Biochemist: The target is a PRC-barrel domain-containing protein, possibly just one domain of it: MRFCDLTEKEVINVCDCKCLGNVHDLDIDECDGTIRALIVPGPGKWFGCFCREFELFIPWCKIVRIGPDIILVDIDEKEAKHKV

The starting binder is a nanobody of 122 residues: QVQLQESGGGLVQPGGSLRLSCAASGYTSSRAILNWVRQAPGEGREWVSGIIVSDDFTYYADSVKGRFTIARDNVKNTLYLLMDSLKSDDTAVYYCARNQFGRGGSPSKAYWGQGTQVTVSS

In silico complex, binder last:
């Protein structure tokens, strides 16, 4: 699986059925090359003024399924927000 | 547009079974997740179960796992929830929901039914 294939999938949260957007970046452990988290940008590009400072940090262990067109995750959106 | 209509709710004794149905009309996309969500009196919504349309992967809330089964009939465009071993805690209005999503950057759309009442009491 290539990174661009991953970015084309919609990230969906189980608990609220919310579409969180698409993966734009990865957090990689530089020691062993493993993926620690998927990075989904916050809703900022559409509103400009306040959303560019946050992104969603989705730990790999919170992924329920990587399907052909969906990445299903089980997160608490408030806890997943990281300041950029 | 997609329209959703639930049916099959009712009054049942503890330990009983029900099958809920959700008929969809309008143009539906294979890029979707189908869900059952319930709301007990005076409480917020609780997600119950989902099925990914593209690969039929099913998943369940811990509170219903092993007792409820989600299924769909693609020919009839109908979503089902088979509820077994019902408890009083399962009393709620049950909604079906369809979340359709576009490809990269396209807004997703959520469609909801009107709900069907399930009451579990002796």
């Amino acid at each position: 699986m290539r990174f661009c294939d991953l970015t084309e999938k919609e990230v969906i949260n189980v608990c609220d059925c919310k579409c969180l957007g698409n993966v734009h970046d990865l957090d990689i452990d530089e020691c062993d090359g493993t993926i620690r988290a998927l990075i989904v940008p916050g809703p900022g590009k559409w509103f400009g003024c306040f959303c560019r400072e946050f992104e969603l940090f989705i730990p790999w262990c919170k992924i329920v399924r990587i399907g052909p067109d969906i990445i299903l995750v089980d997160i608490d959106e408030k806890e997943a927000k990281h300041k950029v | 547009q997609v329209q959703l209509q639930e049916s099959g709710g009712g009054l049942v004794q503890p330990g009983g079974s029900l099958r809920l149905s959700c008929a969809a009309s309008g143009y539906t996309s294979s890029r979707a997740i189908l869900n059952w969500v319930r709301q007990a009196p005076g409480e917020g919504r609780e997600w119950v179960s989902g099925i990914i349309v593209s690969d039929d992967f099913t998943y369940y809330a811990d509170s219903v796992k092993g007792r409820f089964t989600i299924a769909r009939d693609n020919v009839k465009n109908t979503l089902y929830l088979l509820m077994d071993s019902l408890k009083s805690d399962d009393t709620a209005v049950y909604y079906c929901a369809r979340n359709q999503f576009g490809r990269g950057g396209s807004p997703s759309k959520a469609y909801w039914g009107q709900g069907t009442q399930v009451t579990v009491s002796s």

How does it sit on the target?

Structural biologist: Every structure and every effect on binding here is computed, not measured. Numbering is sequential along each chain and follows no antibody scheme.

The binder's Ile33, Ile52, Phe57, Tyr59 and Phe101 cover a largely hydrophobic patch formed by the target's Ile12, Val14, Val64, Ile70 and Leu72. Framework Trp47 also meets target Val14, and Asn99 in CDR3 rests on target Cys17. In CDR2, Ser54 hydrogen-bonds to target Asp69, while Asp55 forms a salt bridge with target Arg65.

Biochemist: What do the CDR2 replacements Ile52→Asn/Phe57→Trp do?

Structural biologist: They are expected to reduce affinity, so the starting design stays. Ile52 and Phe57 both lie against target Leu72, but the candidate has no reliable pose to compare. A polar amide and a bulkier ring may fit that hydrophobic surface poorly.

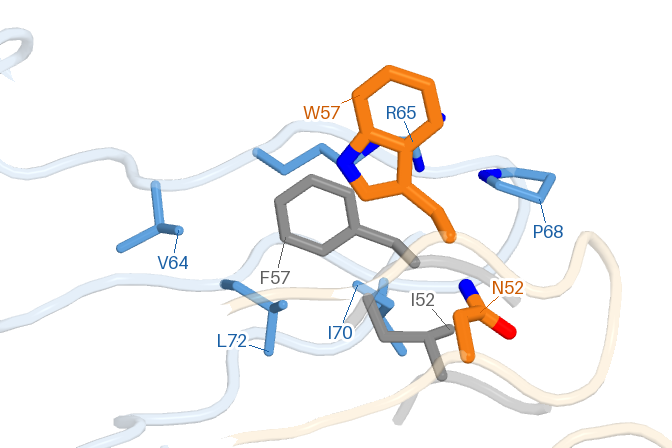
Ile52→Asn/Phe57→Trp near target Arg65 and Leu72, with old side chains gray, new ones orange and target residues blue. Each close-up shows one of several predicted models, with close polar atoms joined by dashes; only those that persist from model to model count as bonds in the text.

Biochemist: And Phe101→Tyr/Gly104→Arg, in CDR3?

Structural biologist: This pair is expected to enhance affinity, giving the best design so far. Tyr101 keeps the ring's contacts with target Glu10 and Ile70, adds Ile12 and hydrogen-bonds to Asp69. Where Gly104 only grazes the target, Arg104 bonds through its backbone to Glu10. Binder Arg31 also gains a salt bridge with target Asp69. Either replacement could help by engaging these acidic residues.

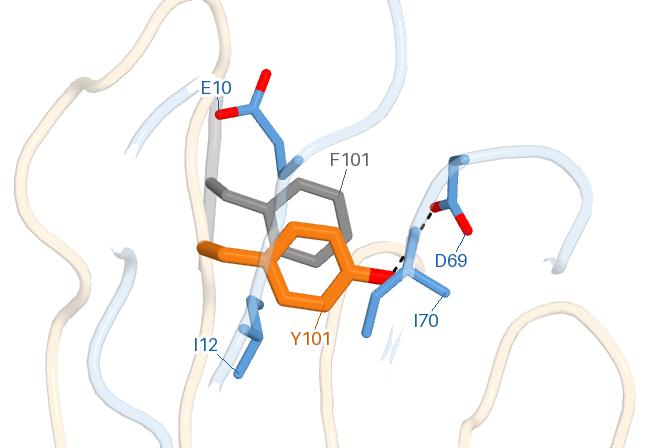
Phe101→Tyr beside target Glu10, Ile12, Asp69 and Ile70.

Biochemist: Building on that, what about Tyr101→Trp/Gly105→Arg?

Structural biologist: A large reduction in affinity is expected, and neither is kept. Trp101 still covers target Ile12 and Ile70 but loses Glu10 and Asp69. The backbone hydrogen bonds from Gly105 to target Glu10 and Asn22 also disappear, perhaps because the loop needs glycine's flexibility to make them.

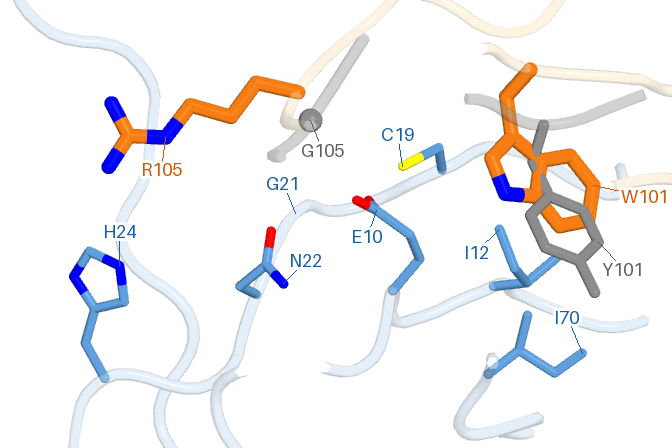
Tyr101→Trp/Gly105→Arg with target Glu10, Ile12, Asn22, His24 and Ile70.

Biochemist: How does Asn35→Leu/Ser54→Phe fare?

Structural biologist: It is expected to reduce affinity and is set aside. Leu35 in CDR1 makes fuller contact with target Cys17, but Phe54 trades serine's hydrogen bond to target Asp69 for packing against Pro68 and Asp69. Binder Trp47 and Asn99 gain contacts, while Tyr101 leaves target Glu10. Covering a carboxylate with a nonpolar ring may outweigh the gains.

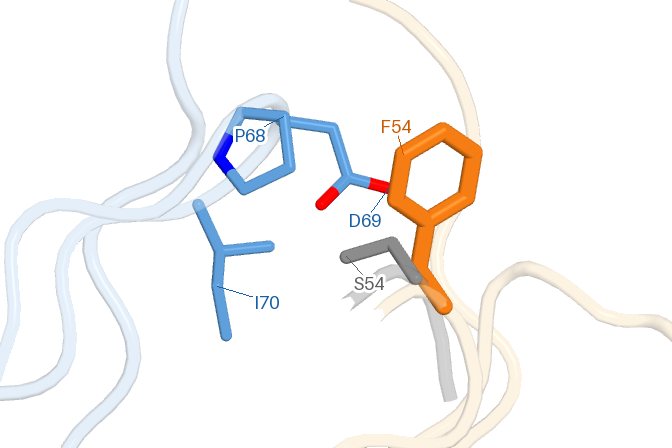
Ser54→Phe beside target Pro68, Asp69 and Ile70.

Biochemist: What happens with Phe57→Val/Gly102→Gln?

Structural biologist: Expected affinity is sharply reduced. The smaller Val57 reaches target Arg65 but no longer Val64, and Gln102 finds no lasting partner where glycine brushes target Glu10. The binder shifts, gaining some CDR3 contacts but losing others elsewhere, including Ser54's bond to target Asp69.

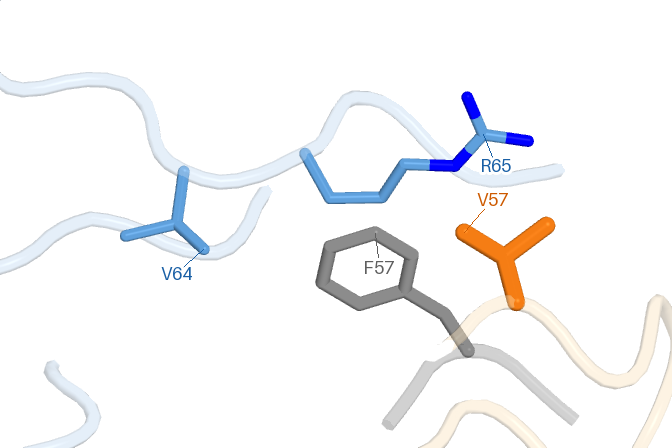
Phe57→Val with target Val64 and Arg65.

Biochemist: And Asp55→Gln/Tyr101→Asn?

Structural biologist: That candidate is expected to reduce affinity greatly. It cannot be placed with confidence, so I can only infer why: Gln55 lacks the charge that pairs with target Arg65, and Asn101 lacks the ring that covers target Ile12 and Ile70.

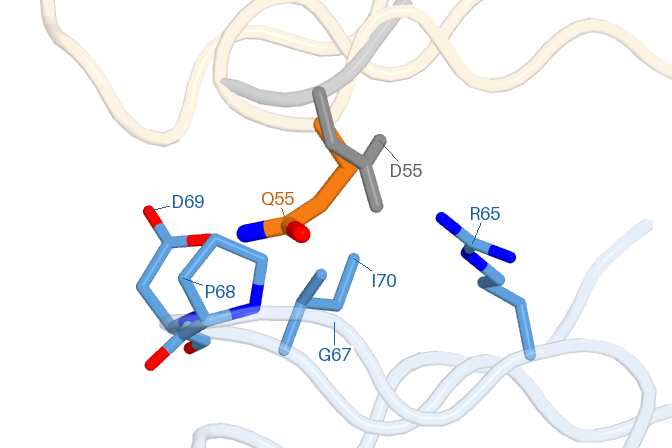
Asp55→Gln near target Arg65 and Pro68, with the candidate laid onto the earlier design's pose.

Biochemist: What about Phe57→Tyr/Tyr59→Phe, which moves a hydroxyl within CDR2?

Structural biologist: The swap is expected to reduce affinity. Tyr57 keeps target Val64 and Arg65 and adds Leu72, while Phe59 retains target Val14 and Leu72. The contacts don't explain the loss.

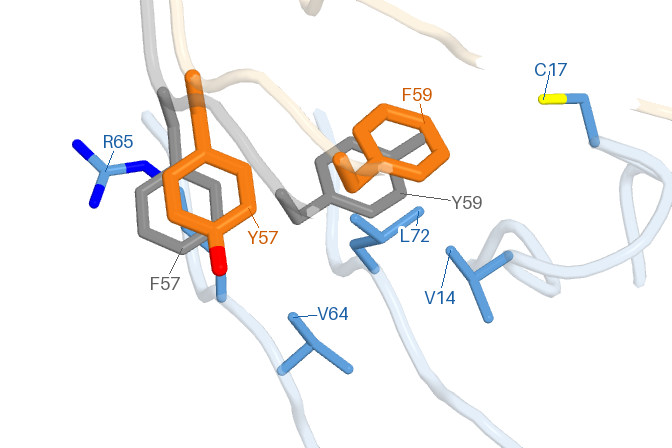
Phe57→Tyr/Tyr59→Phe among target Val14, Val64, Arg65 and Leu72.

Biochemist: What comes of Arg31→His/Phe57→Ser?

Structural biologist: A steep reduction in expected affinity, with no dependable pose. Histidine, usually neutral, is probably a poor substitute in Arg31's salt bridges to target Glu10 and Asp69. Serine also offers little of the surface that Phe57 lays against target Val64 and Arg65.

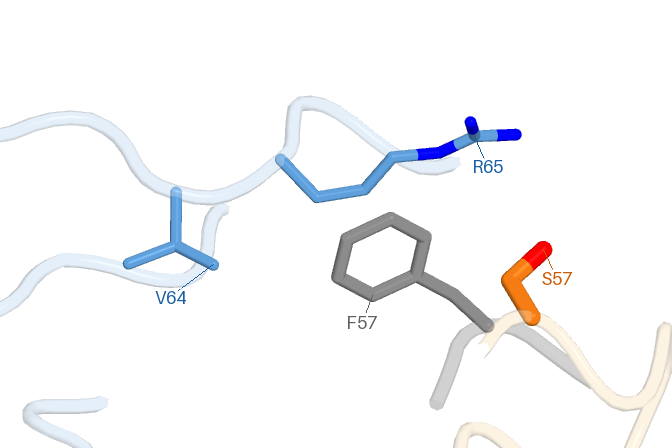
Phe57→Ser beside target Val64 and Arg65.

Biochemist: How about Ser54→Arg/Arg104→Tyr?

Structural biologist: Together they are expected to reduce affinity substantially. Arg54 turns the hydrogen bond with target Asp69 into a salt bridge, but Tyr101 loses its own bond to that residue, possibly through competition. Tyr104 lacks the backbone bond to target Glu10 and only skims Glu8 and Asn22. One new charge pair apparently cannot repay those losses.

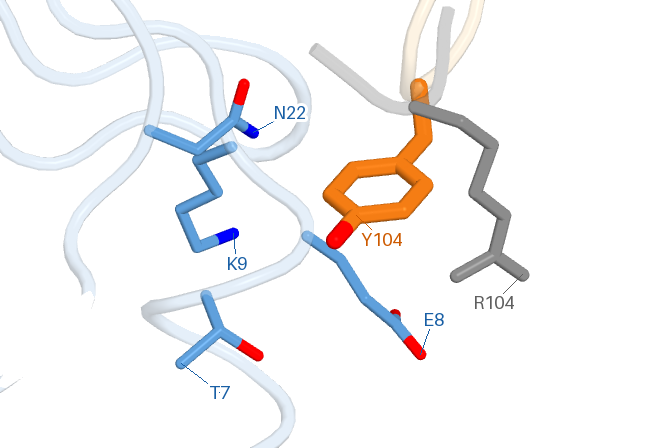
Arg104→Tyr near target Thr7, Glu8 and Asn22, with the old binder laid onto the new pose.

Biochemist: And Leu34→Val/Tyr101→Phe?

Structural biologist: Affinity is expected to be much reduced. Binder position 34 has no stable target contact with either side chain. Phe101 keeps most of the ring's packing but has no hydroxyl for target Asp69. The pose moves, and Arg104's bond to target Glu10 goes too. This suggests the hydroxyl matters, though Val34 could act indirectly.

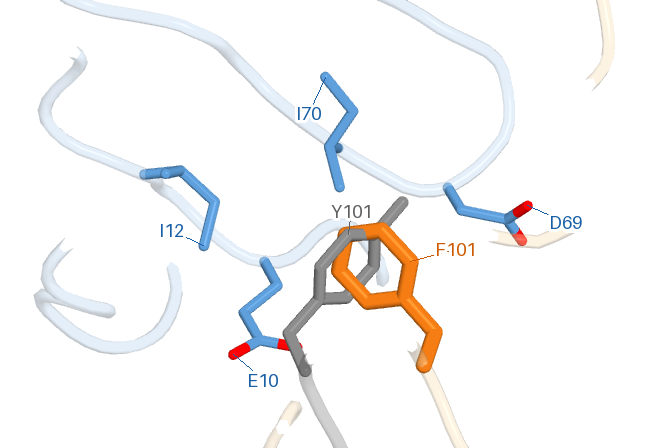
Tyr101→Phe with target Glu10, Ile12, Asp69 and Ile70.

Biochemist: What does Asp55→Arg/Tyr59→Phe give?

Structural biologist: It is expected to reduce affinity severely, and no convincing pose emerges. Reversing the charge that faces target Arg65 plausibly causes repulsion. Tyr59, which lies on target Val14 and Leu72, also loses its hydroxyl, so the blame may be shared.

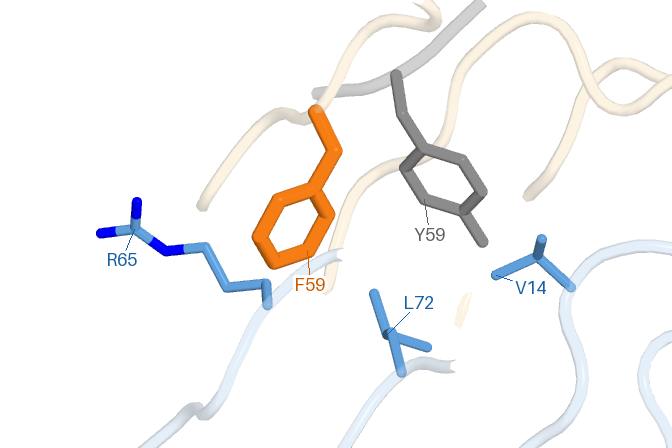
Tyr59→Phe near target Val14, Arg65 and Leu72.

Biochemist: How does Tyr101→Trp/Arg104→His compare?

Structural biologist: Its expected affinity is far below that of the best design so far. Trp101 contacts target Glu10, Ile12 and Ile70 but misses Asp69. His104 merely brushes target Glu8, without the backbone bond to Glu10. Aromatic packing alone seems insufficient here.

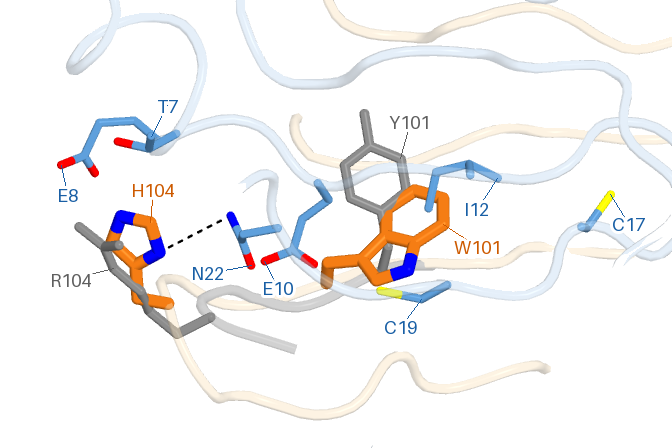
Tyr101→Trp/Arg104→His with target Glu8, Glu10 and Ile12.

Biochemist: And Arg31→Tyr/Gly105→Tyr?

Structural biologist: These replacements are expected to reduce affinity greatly. Tyr31 leans on target Asp69 but cannot reproduce arginine's salt bridges. Tyr105 has no persistent contact, whereas glycine's backbone bonds to target Glu10 and Asn22. Both polar losses could contribute.

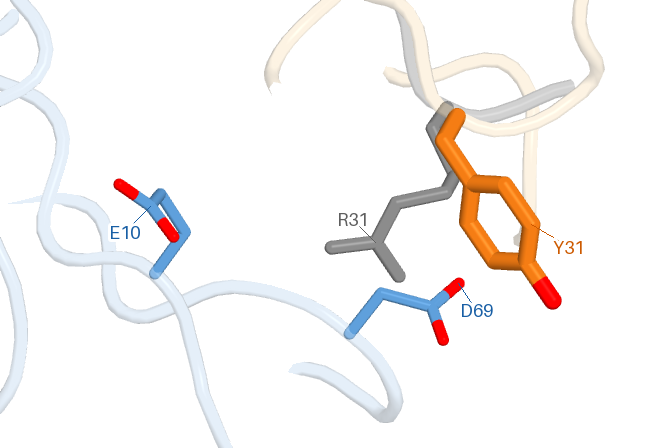
Arg31→Tyr beside target Glu10 and Asp69.

Biochemist: What about Asn35→Gly/Phe57→Leu?

Structural biologist: A large reduction in affinity is expected, and the candidate's placement is uncertain. Leucine may not match the flat ring's fit against target Val64 and Arg65. Asn35 hardly reaches target Cys17, but glycine there could loosen the binder's own fold.

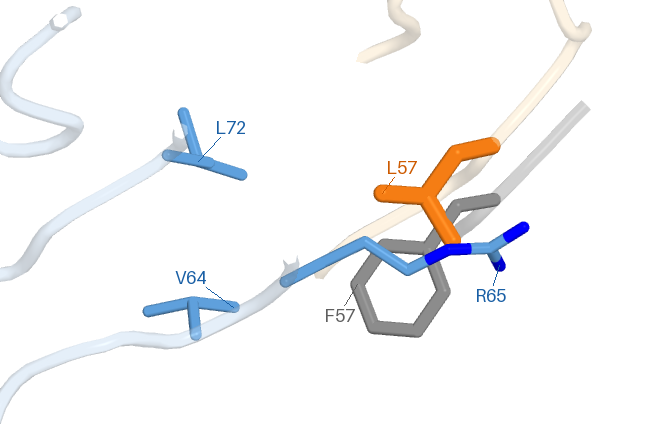
Phe57→Leu with target Val64, Arg65 and Leu72.

Biochemist: What is the effect of Ile52→Val/Asn99→Leu?

Structural biologist: Expected affinity is about unchanged, so neither is carried forward. The shorter Val52 keeps target Ile70 but loses Arg65 and Leu72. Leu99 meets target Ile12 instead of Cys17, while binder Asn35 picks up Cys17 and Phe57 picks up Leu72. Gains and losses may cancel.

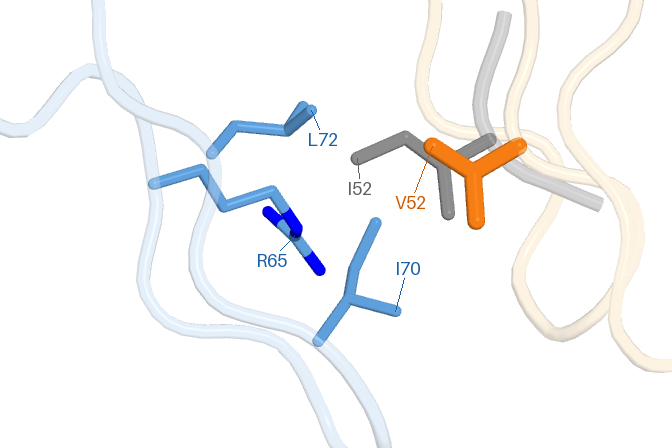
Ile52→Val near target Arg65, Ile70 and Leu72.

Biochemist: And Ile33→Thr/Asn99→Leu?

Structural biologist: This candidate is expected to enhance affinity and becomes the best design so far. Thr33 in CDR1 gives up isoleucine's packing on target Ile12, Cys17 and Ile70, only grazing the last. Leu99, however, spans target Ile12, Cys17 and Lys18, where asparagine meets only Cys17. Binder Asn35 and Trp47 also settle against target Cys17 and Cys15, respectively. The smaller threonine may make room for leucine on this hydrophobic patch, but neither replacement can be credited alone.

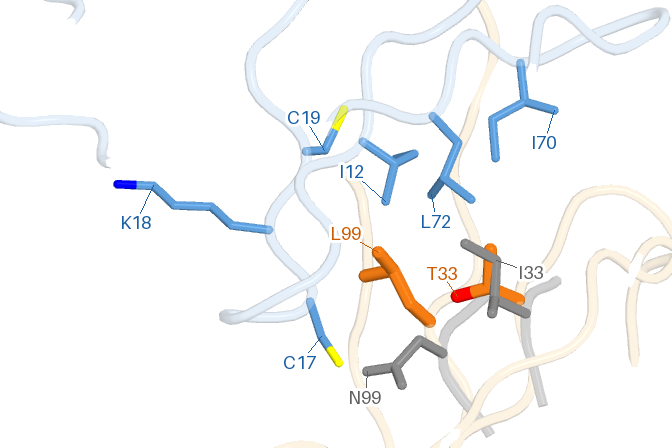
Ile33→Thr/Asn99→Leu among target Ile12, Cys17, Lys18 and Ile70.

Biochemist: Which design is best overall?

Structural biologist: The one carrying Ile33→Thr/Asn99→Leu/Phe101→Tyr/Gly104→Arg. These replacements are expected to enhance affinity greatly over the start, although the interface is predicted with only moderate confidence. Its sequence is: QVQLQESGGGLVQPGGSLRLSCAASGYTSSRATLNWVRQAPGEGREWVSGIIVSDDFTYYADSVKGRFTIARDNVKNTLYLLMDSLKSDDTAVYYCARLQYGRRGSPSKAYWGQGTQVTVSS

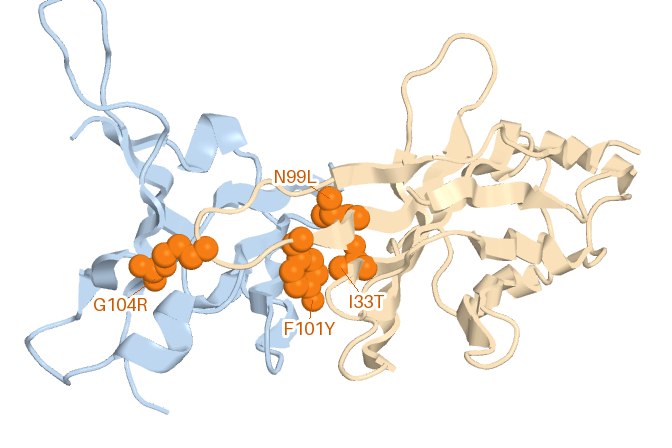
The whole final complex, with the target pale blue, the binder pale orange and side chains that differ from the start as orange spheres.

Biochemist: So what does this target want from a binder?

Structural biologist: The predictions favor hydrophobic packing bordered by matched polar groups, though paired replacements make each position's role an inference. For packing, they favor Leu99 together with a small Thr33 near target Ile12 and Cys17, an aliphatic residue at 52 against target Ile70, and Phe57 on target Val64 and Arg65. Aromatic Trp47 and Tyr59 cover target Val14.

Tyr101 does both jobs, laying its ring on target Ile12 and Ile70 while bonding to Asp69. That aspartate also takes a positive Arg31 and a small, polar Ser54 from the binder, and target Arg65 takes a negative Asp55. In CDR3, the predictions favor keeping Gly105 beside Arg104, which bonds to target Thr7 and Glu10 in the final design.

They disfavor candidates that remove the charge at binder position 31 or 55, replace Phe57, Tyr101 or Arg104, strip the hydroxyl from Tyr59, or put bulky side chains at 54 or 105.